The starting design was a 123-residue nanobody directed against the CI repressor of Enterobacteriaceae. It sat with its CDR3 loop along a target strand, while CDR2 and the framework met a helix and the loop beyond it.

Target sequence: MAGLQHTQTPPKYQYRFTALDRADSQAKPCKIIVEATSEHEARKVLAAHYILSLAAVLPIQEVRHA

Starting nanobody: EVQLVESGGGLVQPGGSLRLSCAASGFIEYIVLMSWVRQAPGKGLEWVATIRIKSGTTDYVDSVKGRFTISRDNAKKSLYLQMNSLRAEDTAVYYCAALAEDPDDPDLRRYYRGQGTLVTVSS

The predicted pose of the binder on its target:
Amino acid sequence: MAGLQHTQTPPKYQYRFTALDRADSQAKPCKIIVEATSEHEARKVLAAHYILSLAAVLPIQEVRHA
Amino acid sequence: EVQLVESGGGLVQPGGSLRLSCAASGFIEYIVLMSWVRQAPGKGLEWVATIRIKSGTTDYVDSVKGRFTISRDNAKKSLYLQMNSLRAEDTAVYYCAALAEDPDDPDLRRYYRGQGTLVTVSS
Repeated sequence: MAGLQHTQTPPKYQYRFTALDRADSQAKPCKIIVEATSEHEARKVLAAHYILSLAAVLPIQEVRHA
Repeated sequence: EVQLVESGGGLVQPGGSLRLSCAASGFIEYIVLMSWVRQAPGKGLEWVATIRIKSGTTDYVDSVKGRFTISRDNAKKSLYLQMNSLRAEDTAVYYCAALAEDPDDPDLRRYYRGQGTLVTVSS
């Protein structure tokens, strides 16, 4: 469909965090995966509930299955 | 995988009320918490409210305490945000979000977010 290229999508990355639940001092660390356009965006949605340590950032293309 | 679809947004006057809904589908039995987040025009994302699924514990950002109530229905398919005493500063796109455990790895969780519903609070 020529002429319908008005949508621009910012690149997304897969952000992988090691996370500790702020509300459960006995919880084991977990891993959380967030797709976002930036680390700041990824952290903003979880930081209220978790202490986050960034473990990896992957382009979405690299996480696709063969 | 979890899919989330928000509804209930609209135009409302200051002091008014709205109830937002979020329909969840897919592997919803693995959800550990659900949240509402919002993005005001030209601003970053702001966390608004969370409900933890097992305990039912709720938490709110200070600016909405006493005005907003997060809840879930008995079938655990829908999340709600009751918004009372709305102010212009509440104008934003509201997103439903869920954090779900991976069925094959209970130490791994994935964050899902819907496409959002617009709330405009204006005279």

All structures and binding effects described here are computed estimates and would need confirming by experiment. Residues are numbered sequentially along each chain, without an antibody numbering scheme.

In CDR3, Asp107, Arg109 and Tyr111 formed backbone hydrogen bonds with target Lys31 and Ile33, and Leu99, Leu108 and Arg110 rested against the same strand. In CDR2, Thr50 hydrogen-bonded to target His49 and Arg52 formed a salt bridge with target Asp21. Framework Trp47 lay against target Ala48 and His49, while framework Leu45 and Arg113 met target Glu41. This design served as the current lead until a variant surpassed it.

The first substitution was Arg52 to His, at the residue paired with target Asp21. Against the target, this form was predicted to perform far worse than the current lead. No reliable binding pose emerged. Histidine is shorter than arginine and mostly uncharged, so it probably could not sustain the salt bridge.

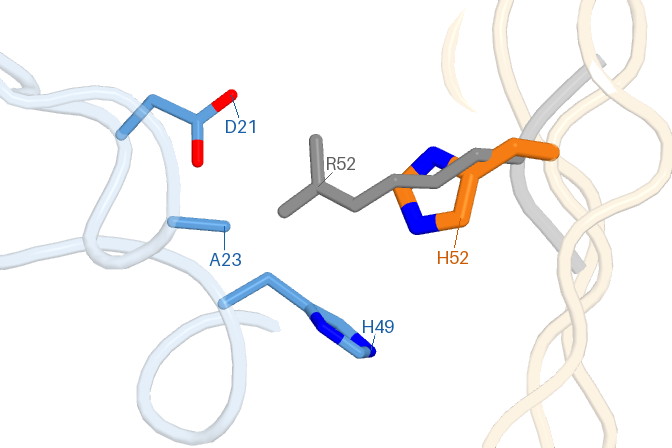
Arg52 to His near target Asp21, Ala23 and His49, with the old side chain in gray, the new one in orange and target residues in blue. The close-ups each come from a single predicted structure, whose polar contacts are dashed; some don't hold up in repeat predictions, and the text doesn't count them.

Arg109 to Phe replaced a side chain that lay against target Cys30 and hydrogen-bonded to target Tyr50. For this variant, the computed strength of binding shrank. Phenylalanine kept the backbone bonds and touched target Cys30 and Ile32, but the added packing apparently did not repay the lost side-chain hydrogen bond or charge.

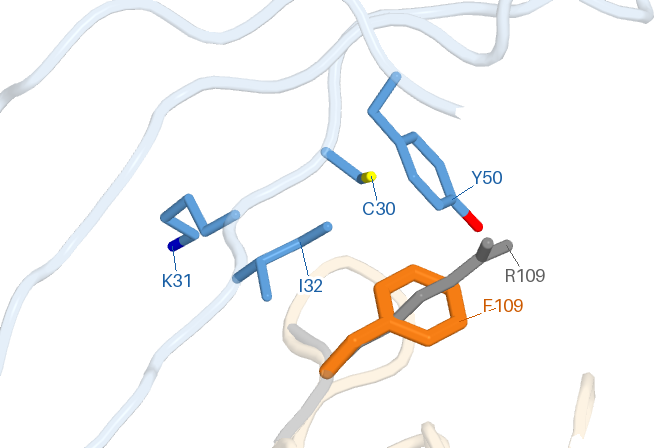
Arg109 to Phe beside target Cys30, Lys31, Ile32 and Tyr50.

Arg109 to Met was combined with Tyr111 to Ile, whose original ring rested on target Val34 and Val45. With this pair, the nanobody was expected to bind more loosely. Met109 touched target Tyr50 without a hydrogen bond, Ile111 exchanged target Val45 for Leu46, and binder Trp47 lost its hydrogen bond to target His49. The cost could not be assigned to either substitution alone.

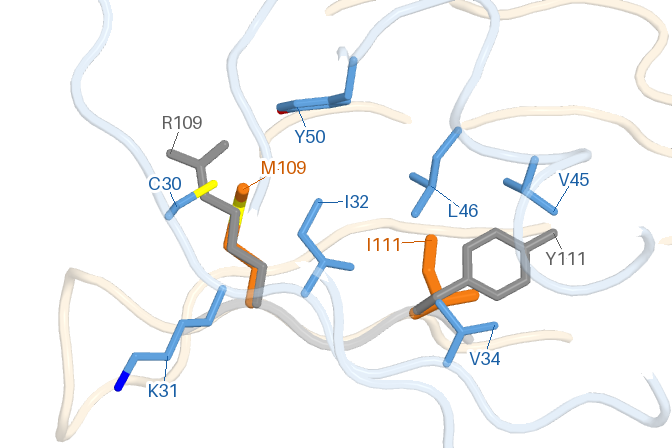
Arg109 to Met and Tyr111 to Ile among target Cys30, Ile32, Val34, Val45, Leu46 and Tyr50.

Leu33 to Met changed a CDR1 residue that grazed target Tyr50, and the accompanying Asp107 to Tyr changed one that held target Lys31 through its backbone. Under these substitutions, the modelled complex stayed about as stable as before. Met33 settled against target His49 and Tyr50, and Tyr107 reached target Lys28. The extra contacts brought no evident benefit, and neither substitution was kept.

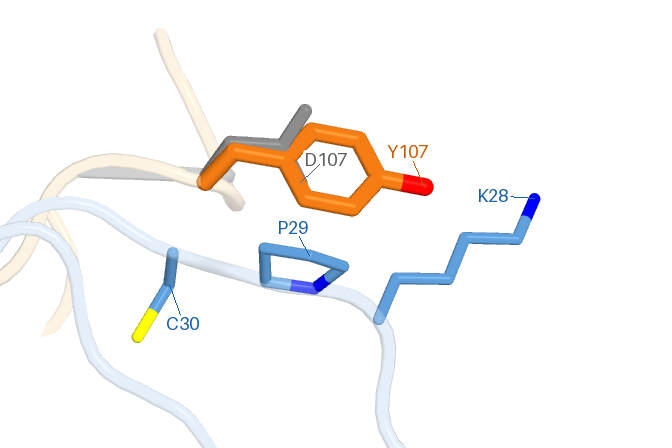
Asp107 to Tyr near target Lys28, Pro29 and Cys30.

Leu99 to Trp enlarged a side chain nestled against target Ile32 and Tyr50. The tryptophan form performed far worse than the current lead in the prediction, and it could not be placed on the target with confidence. The double ring was probably too bulky for the space that leucine occupied.

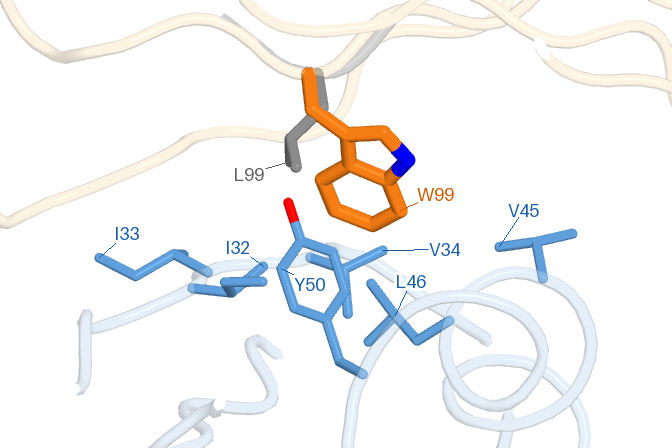
Leu99 to Trp among target Ile32, Val34, Val45, Leu46 and Tyr50.

Asp59 to Asn removed the charge from a CDR2 residue that only brushed target His49. Predicted binding persisted at about the same strength. Asn59 made fuller contact with that histidine, and binder Leu99 gained contact with target Leu46. The charge seemed to matter little, and the current lead was unchanged.

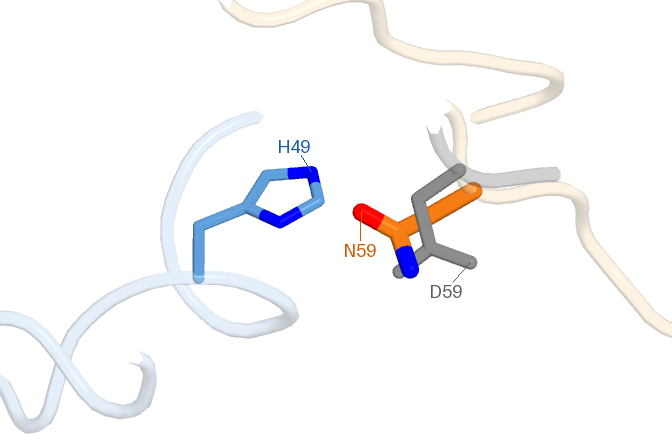
Asp59 to Asn beside target His49.

Leu99 to Ile came with Arg110 to Met; the leucine had touched target Ile32 and Tyr50, and the arginine target Ile33. This nanobody was computed to bind more loosely. Met110 preserved its position's contact, whereas Ile99 left both former partners for target Leu46. Isoleucine branches closer to the backbone and may have fitted less well, although the lost charge at binder position 110 could also have contributed.

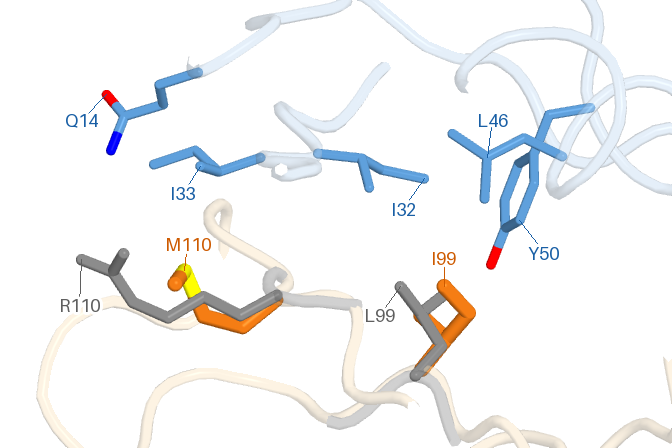
Leu99 to Ile and Arg110 to Met with target Gln14, Ile32, Ile33, Leu46 and Tyr50.

Arg52 to Asn and Leu108 to Asp altered, respectively, the partner of target Asp21 and a residue lying on target Lys31 and Ile33. Owing to the pair, the modelled complex weakened greatly, and no dependable pose was found. Asparagine cannot form a salt bridge, and aspartate is poorly suited to covering an isoleucine, so either substitution might have done harm.

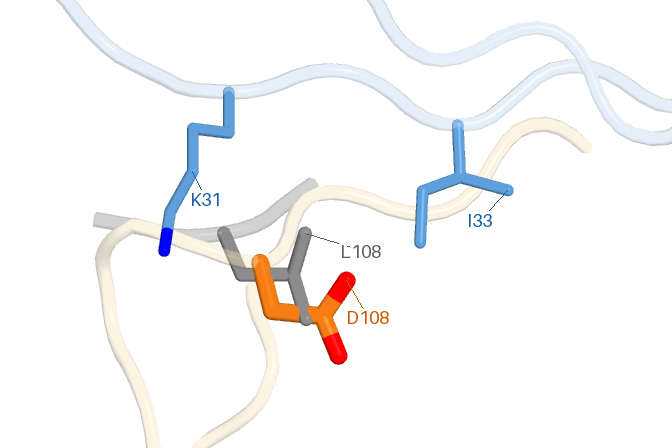
Leu108 to Asp near target Lys31 and Ile33, with the variant laid onto the earlier design's pose.

Arg109 to Tyr put a hydroxyl-bearing ring in place of the side chain bonded to target Tyr50. Against the target, this form was predicted to fare worse than the current lead. Like phenylalanine, it touched target Cys30 and Ile32 without recovering that bond, and binder Arg110 slipped off target Ile33. Arginine's reach and polar tip appeared difficult to replace.

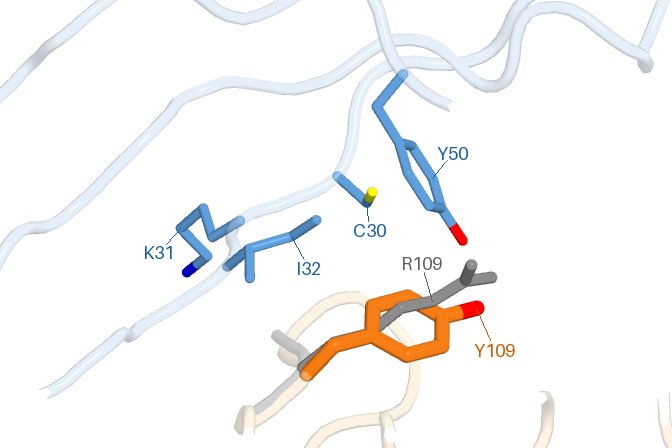
Arg109 to Tyr beside target Cys30, Lys31, Ile32 and Tyr50.

Arg52 to Ser placed a small polar residue at the site of the salt bridge to target Asp21. For this variant, computed binding strength fell sharply. Its pose was uncertain, but serine presumably lacked both the length and the charge to engage the aspartate.

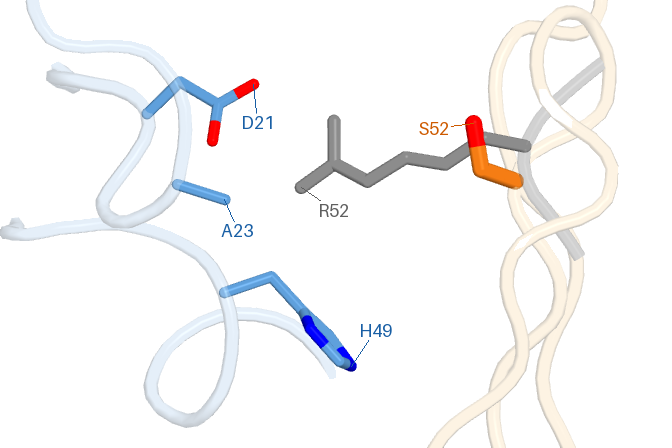
Arg52 to Ser near target Asp21, Ala23 and His49.

Tyr111 to His reduced the ring that rested on target Val34 and Val45. With this substitution, the nanobody was predicted to bind more tightly, and it became the current lead. His111 kept both contacts and the backbone bond to target Ile33 while adding target Leu46. The smaller ring probably fitted better between strand and helix, enough to offset binder Arg113 now lying near the like charge of target Lys12.

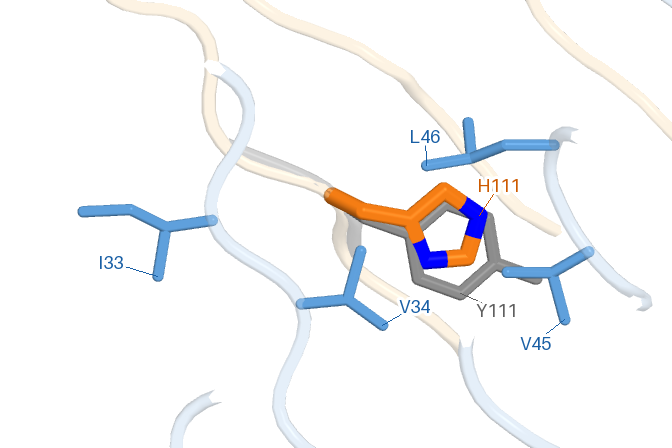
Tyr111 to His among target Ile33, Val34, Val45 and Leu46.

Asp105 to Gln, at a position with no lasting target contact, was then paired with His111 to Leu, on the patch formed by target Val34, Val45 and Leu46. Owing to these substitutions, the modelled complex strengthened, and both were carried forward in the current lead. Leu111 retained the histidine's contacts, binder Val37 now met target Val45, and binder Leu45 reached target Lys44. Leucine plausibly suited the hydrophobic patch better, but Gln105, though still without a steady contact, may have helped indirectly.

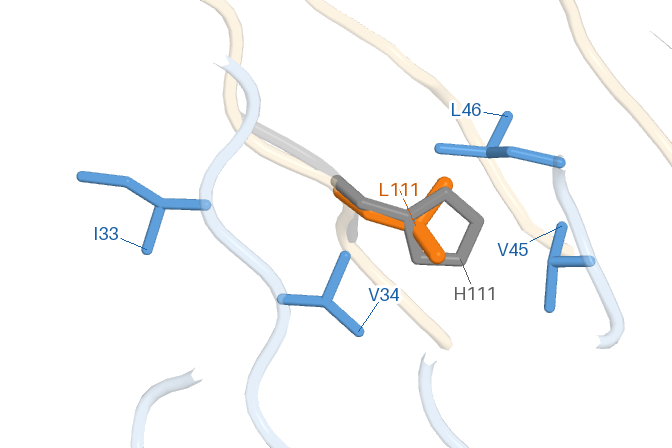
His111 to Leu among target Ile33, Val34, Val45 and Leu46.

Ala97 to Ile enlarged a CDR3 residue that scarcely reached target Val45. This form performed worse than the current lead in the calculation. Ile97 pressed against the valine, but binder Leu45 lost target Lys44, suggesting that the added bulk disturbed how the helix sat on the framework.

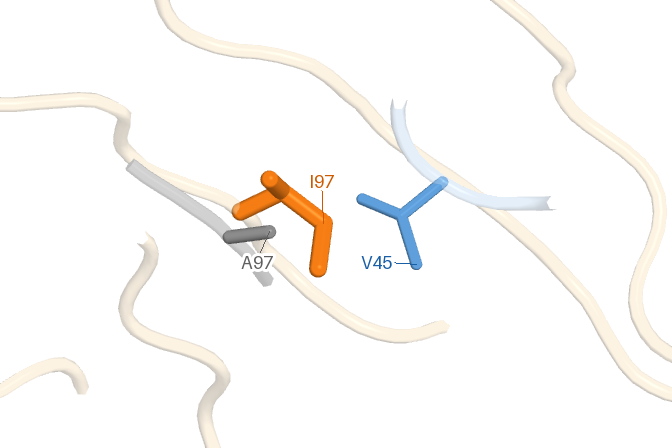
Ala97 to Ile beside target Val45.

Ser35 to Phe changed a CDR1 residue that also lay at the fringe of target Val45. For this variant, the expected strength of binding declined. The ring contacted that valine and binder Leu33 gained target Tyr50, but binder Leu99 and Leu111 both lost target Leu46, and binder Leu45 lost target Lys44. Crowding again seemed the likely cause.

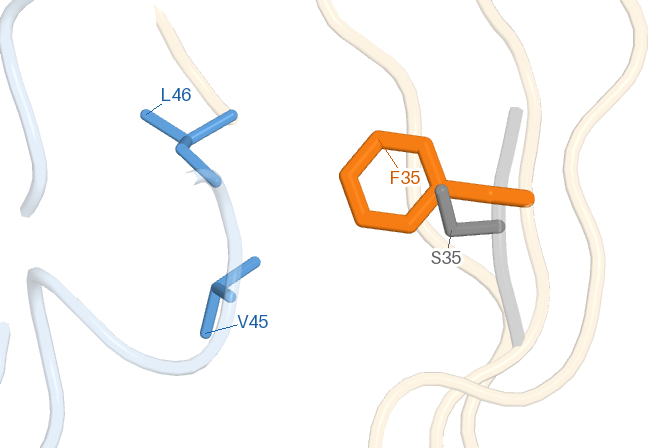
Ser35 to Phe near target Val45 and Leu46.

Thr50 to Asp and Arg110 to Ile replaced a hydrogen-bond partner of target His49 and a residue resting on target Ile33. The resulting nanobody was predicted to bind far more loosely. Asp50 kept the hydrogen bond and binder Asp59 drew against the same histidine, while Ile110 nearly lost its contact and binder Leu99 left target Leu46. These modest shifts did not clearly explain so large a drop, though partly burying a new charge may have been costly.

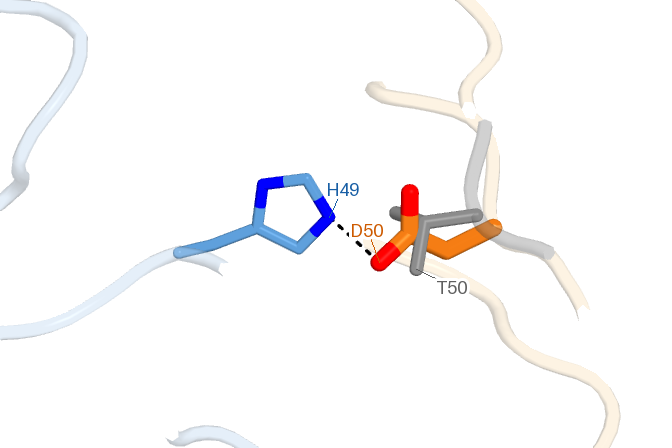
Thr50 to Asp beside target His49.

Thr50 to His and Asp59 to Thr changed two neighbours of target His49, the first bonded to it and the second only skimming it. With both in place, the computed complex weakened. His50 preserved the packing and hydrogen bond, and Thr59 made no consistent contact. The contacts offered little explanation for the loss.

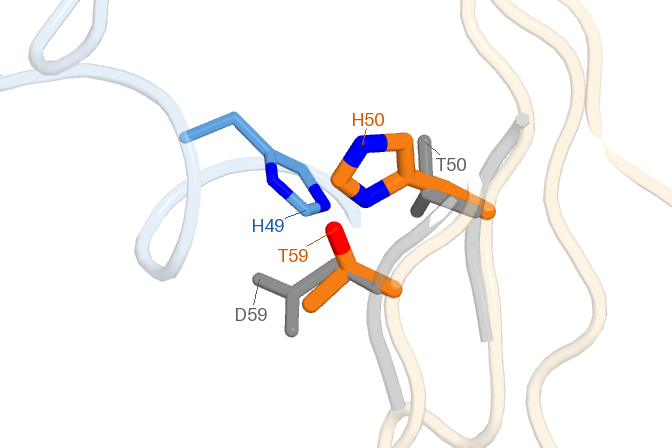
Thr50 to His and Asp59 to Thr around target His49.

Arg52 to Asn, at the bridge to target Asp21, was next paired with Asp107 to Val, at a backbone link to target Lys31. Against the target, this form was predicted to perform far worse than the current lead. Asn52 had no stable partner, while Val107 kept the backbone bond and added target Cys30, and binder Leu33 gained target Tyr50. Given the earlier single substitutions of Arg52, the missing salt bridge was the likelier cause.

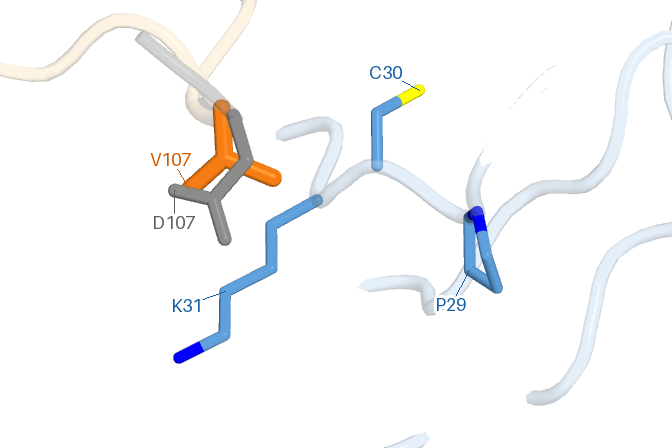
Asp107 to Val near target Pro29, Cys30 and Lys31.

Thr50 to Leu and Asp59 to Gln again replaced the close and the glancing neighbour of target His49. For this variant, modelled binding strength shrank greatly. Leu50 touched the histidine without a hydrogen bond, and Gln59 formed one instead. Relocating the bond apparently did not compensate, perhaps because binder position 50 suited a small, neutral, polar residue.

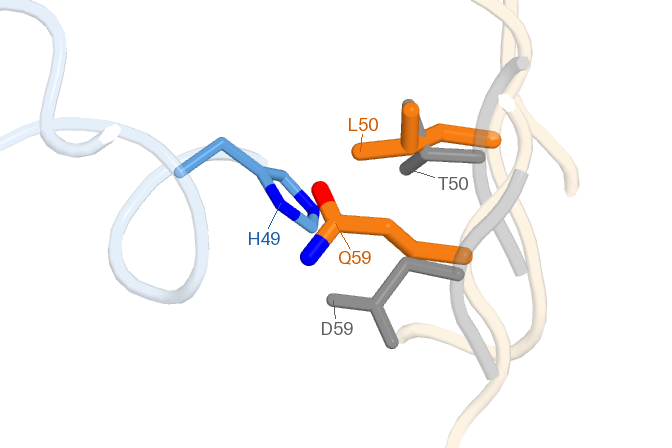
Thr50 to Leu and Asp59 to Gln around target His49.

Arg52 to Ile exchanged the partner of target Asp21 for a hydrophobic residue. This nanobody was expected to bind more loosely. Ile52 made no sustained target contact, consistent with a need for the salt bridge, although the contacts did not show why it cost less than histidine or serine had in the starting design.

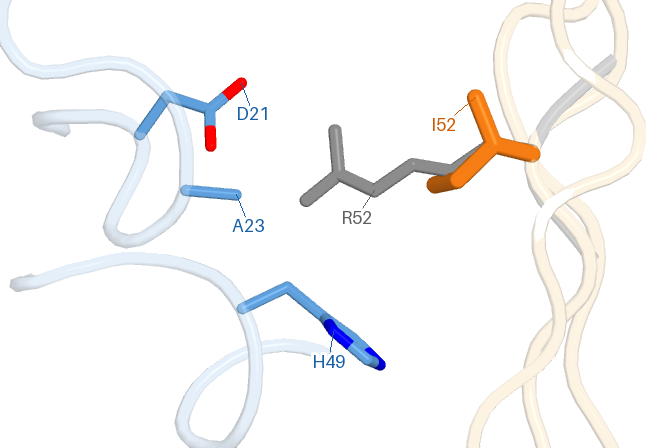
Arg52 to Ile near target Asp21, Ala23 and His49.

The best design overall differed from the start by Asp105 to Gln and Tyr111 to Leu. It was predicted to bind better than the starting nanobody, with a confidently modelled interface.

Final nanobody: EVQLVESGGGLVQPGGSLRLSCAASGFIEYIVLMSWVRQAPGKGLEWVATIRIKSGTTDYVDSVKGRFTISRDNAKKSLYLQMNSLRAEDTAVYYCAALAEDPDQPDLRRLYRGQGTLVTVSS

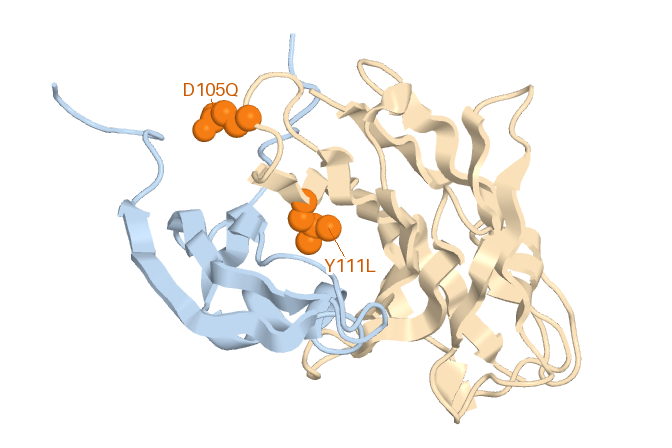
The final complex, with the target in pale blue, the nanobody in pale orange and the side chains that differ from the start as orange spheres.

For this target, the predictions favor a CDR3 that pairs its backbone with target Lys31 and Ile33 through binder positions 107, 109 and 111. At position 111, they favor a side chain smaller than tyrosine that reaches target Val34, Val45 and Leu46 together, as histidine did and as leucine did in the best design. They also favor binder Leu99 against target Ile32, Leu46 and Tyr50, with binder Leu108 and Arg110 left covering target Ile33, although those two were never changed alone.

Around this hydrophobic core, the predictions favor specific polar partners: above all binder Arg52 for target Asp21, and then binder Arg109 for target Tyr50. Binder Thr50 appears worth keeping beside target His49, though its replacements always came with a second substitution. Framework Val37, Leu45, Trp47 and Arg113 complete the modelled interface but were not varied. The predictions disfavor added bulk at binder positions 35, 97 and 99, and the exchange of a well-placed salt bridge or hydrogen bond for extra packing.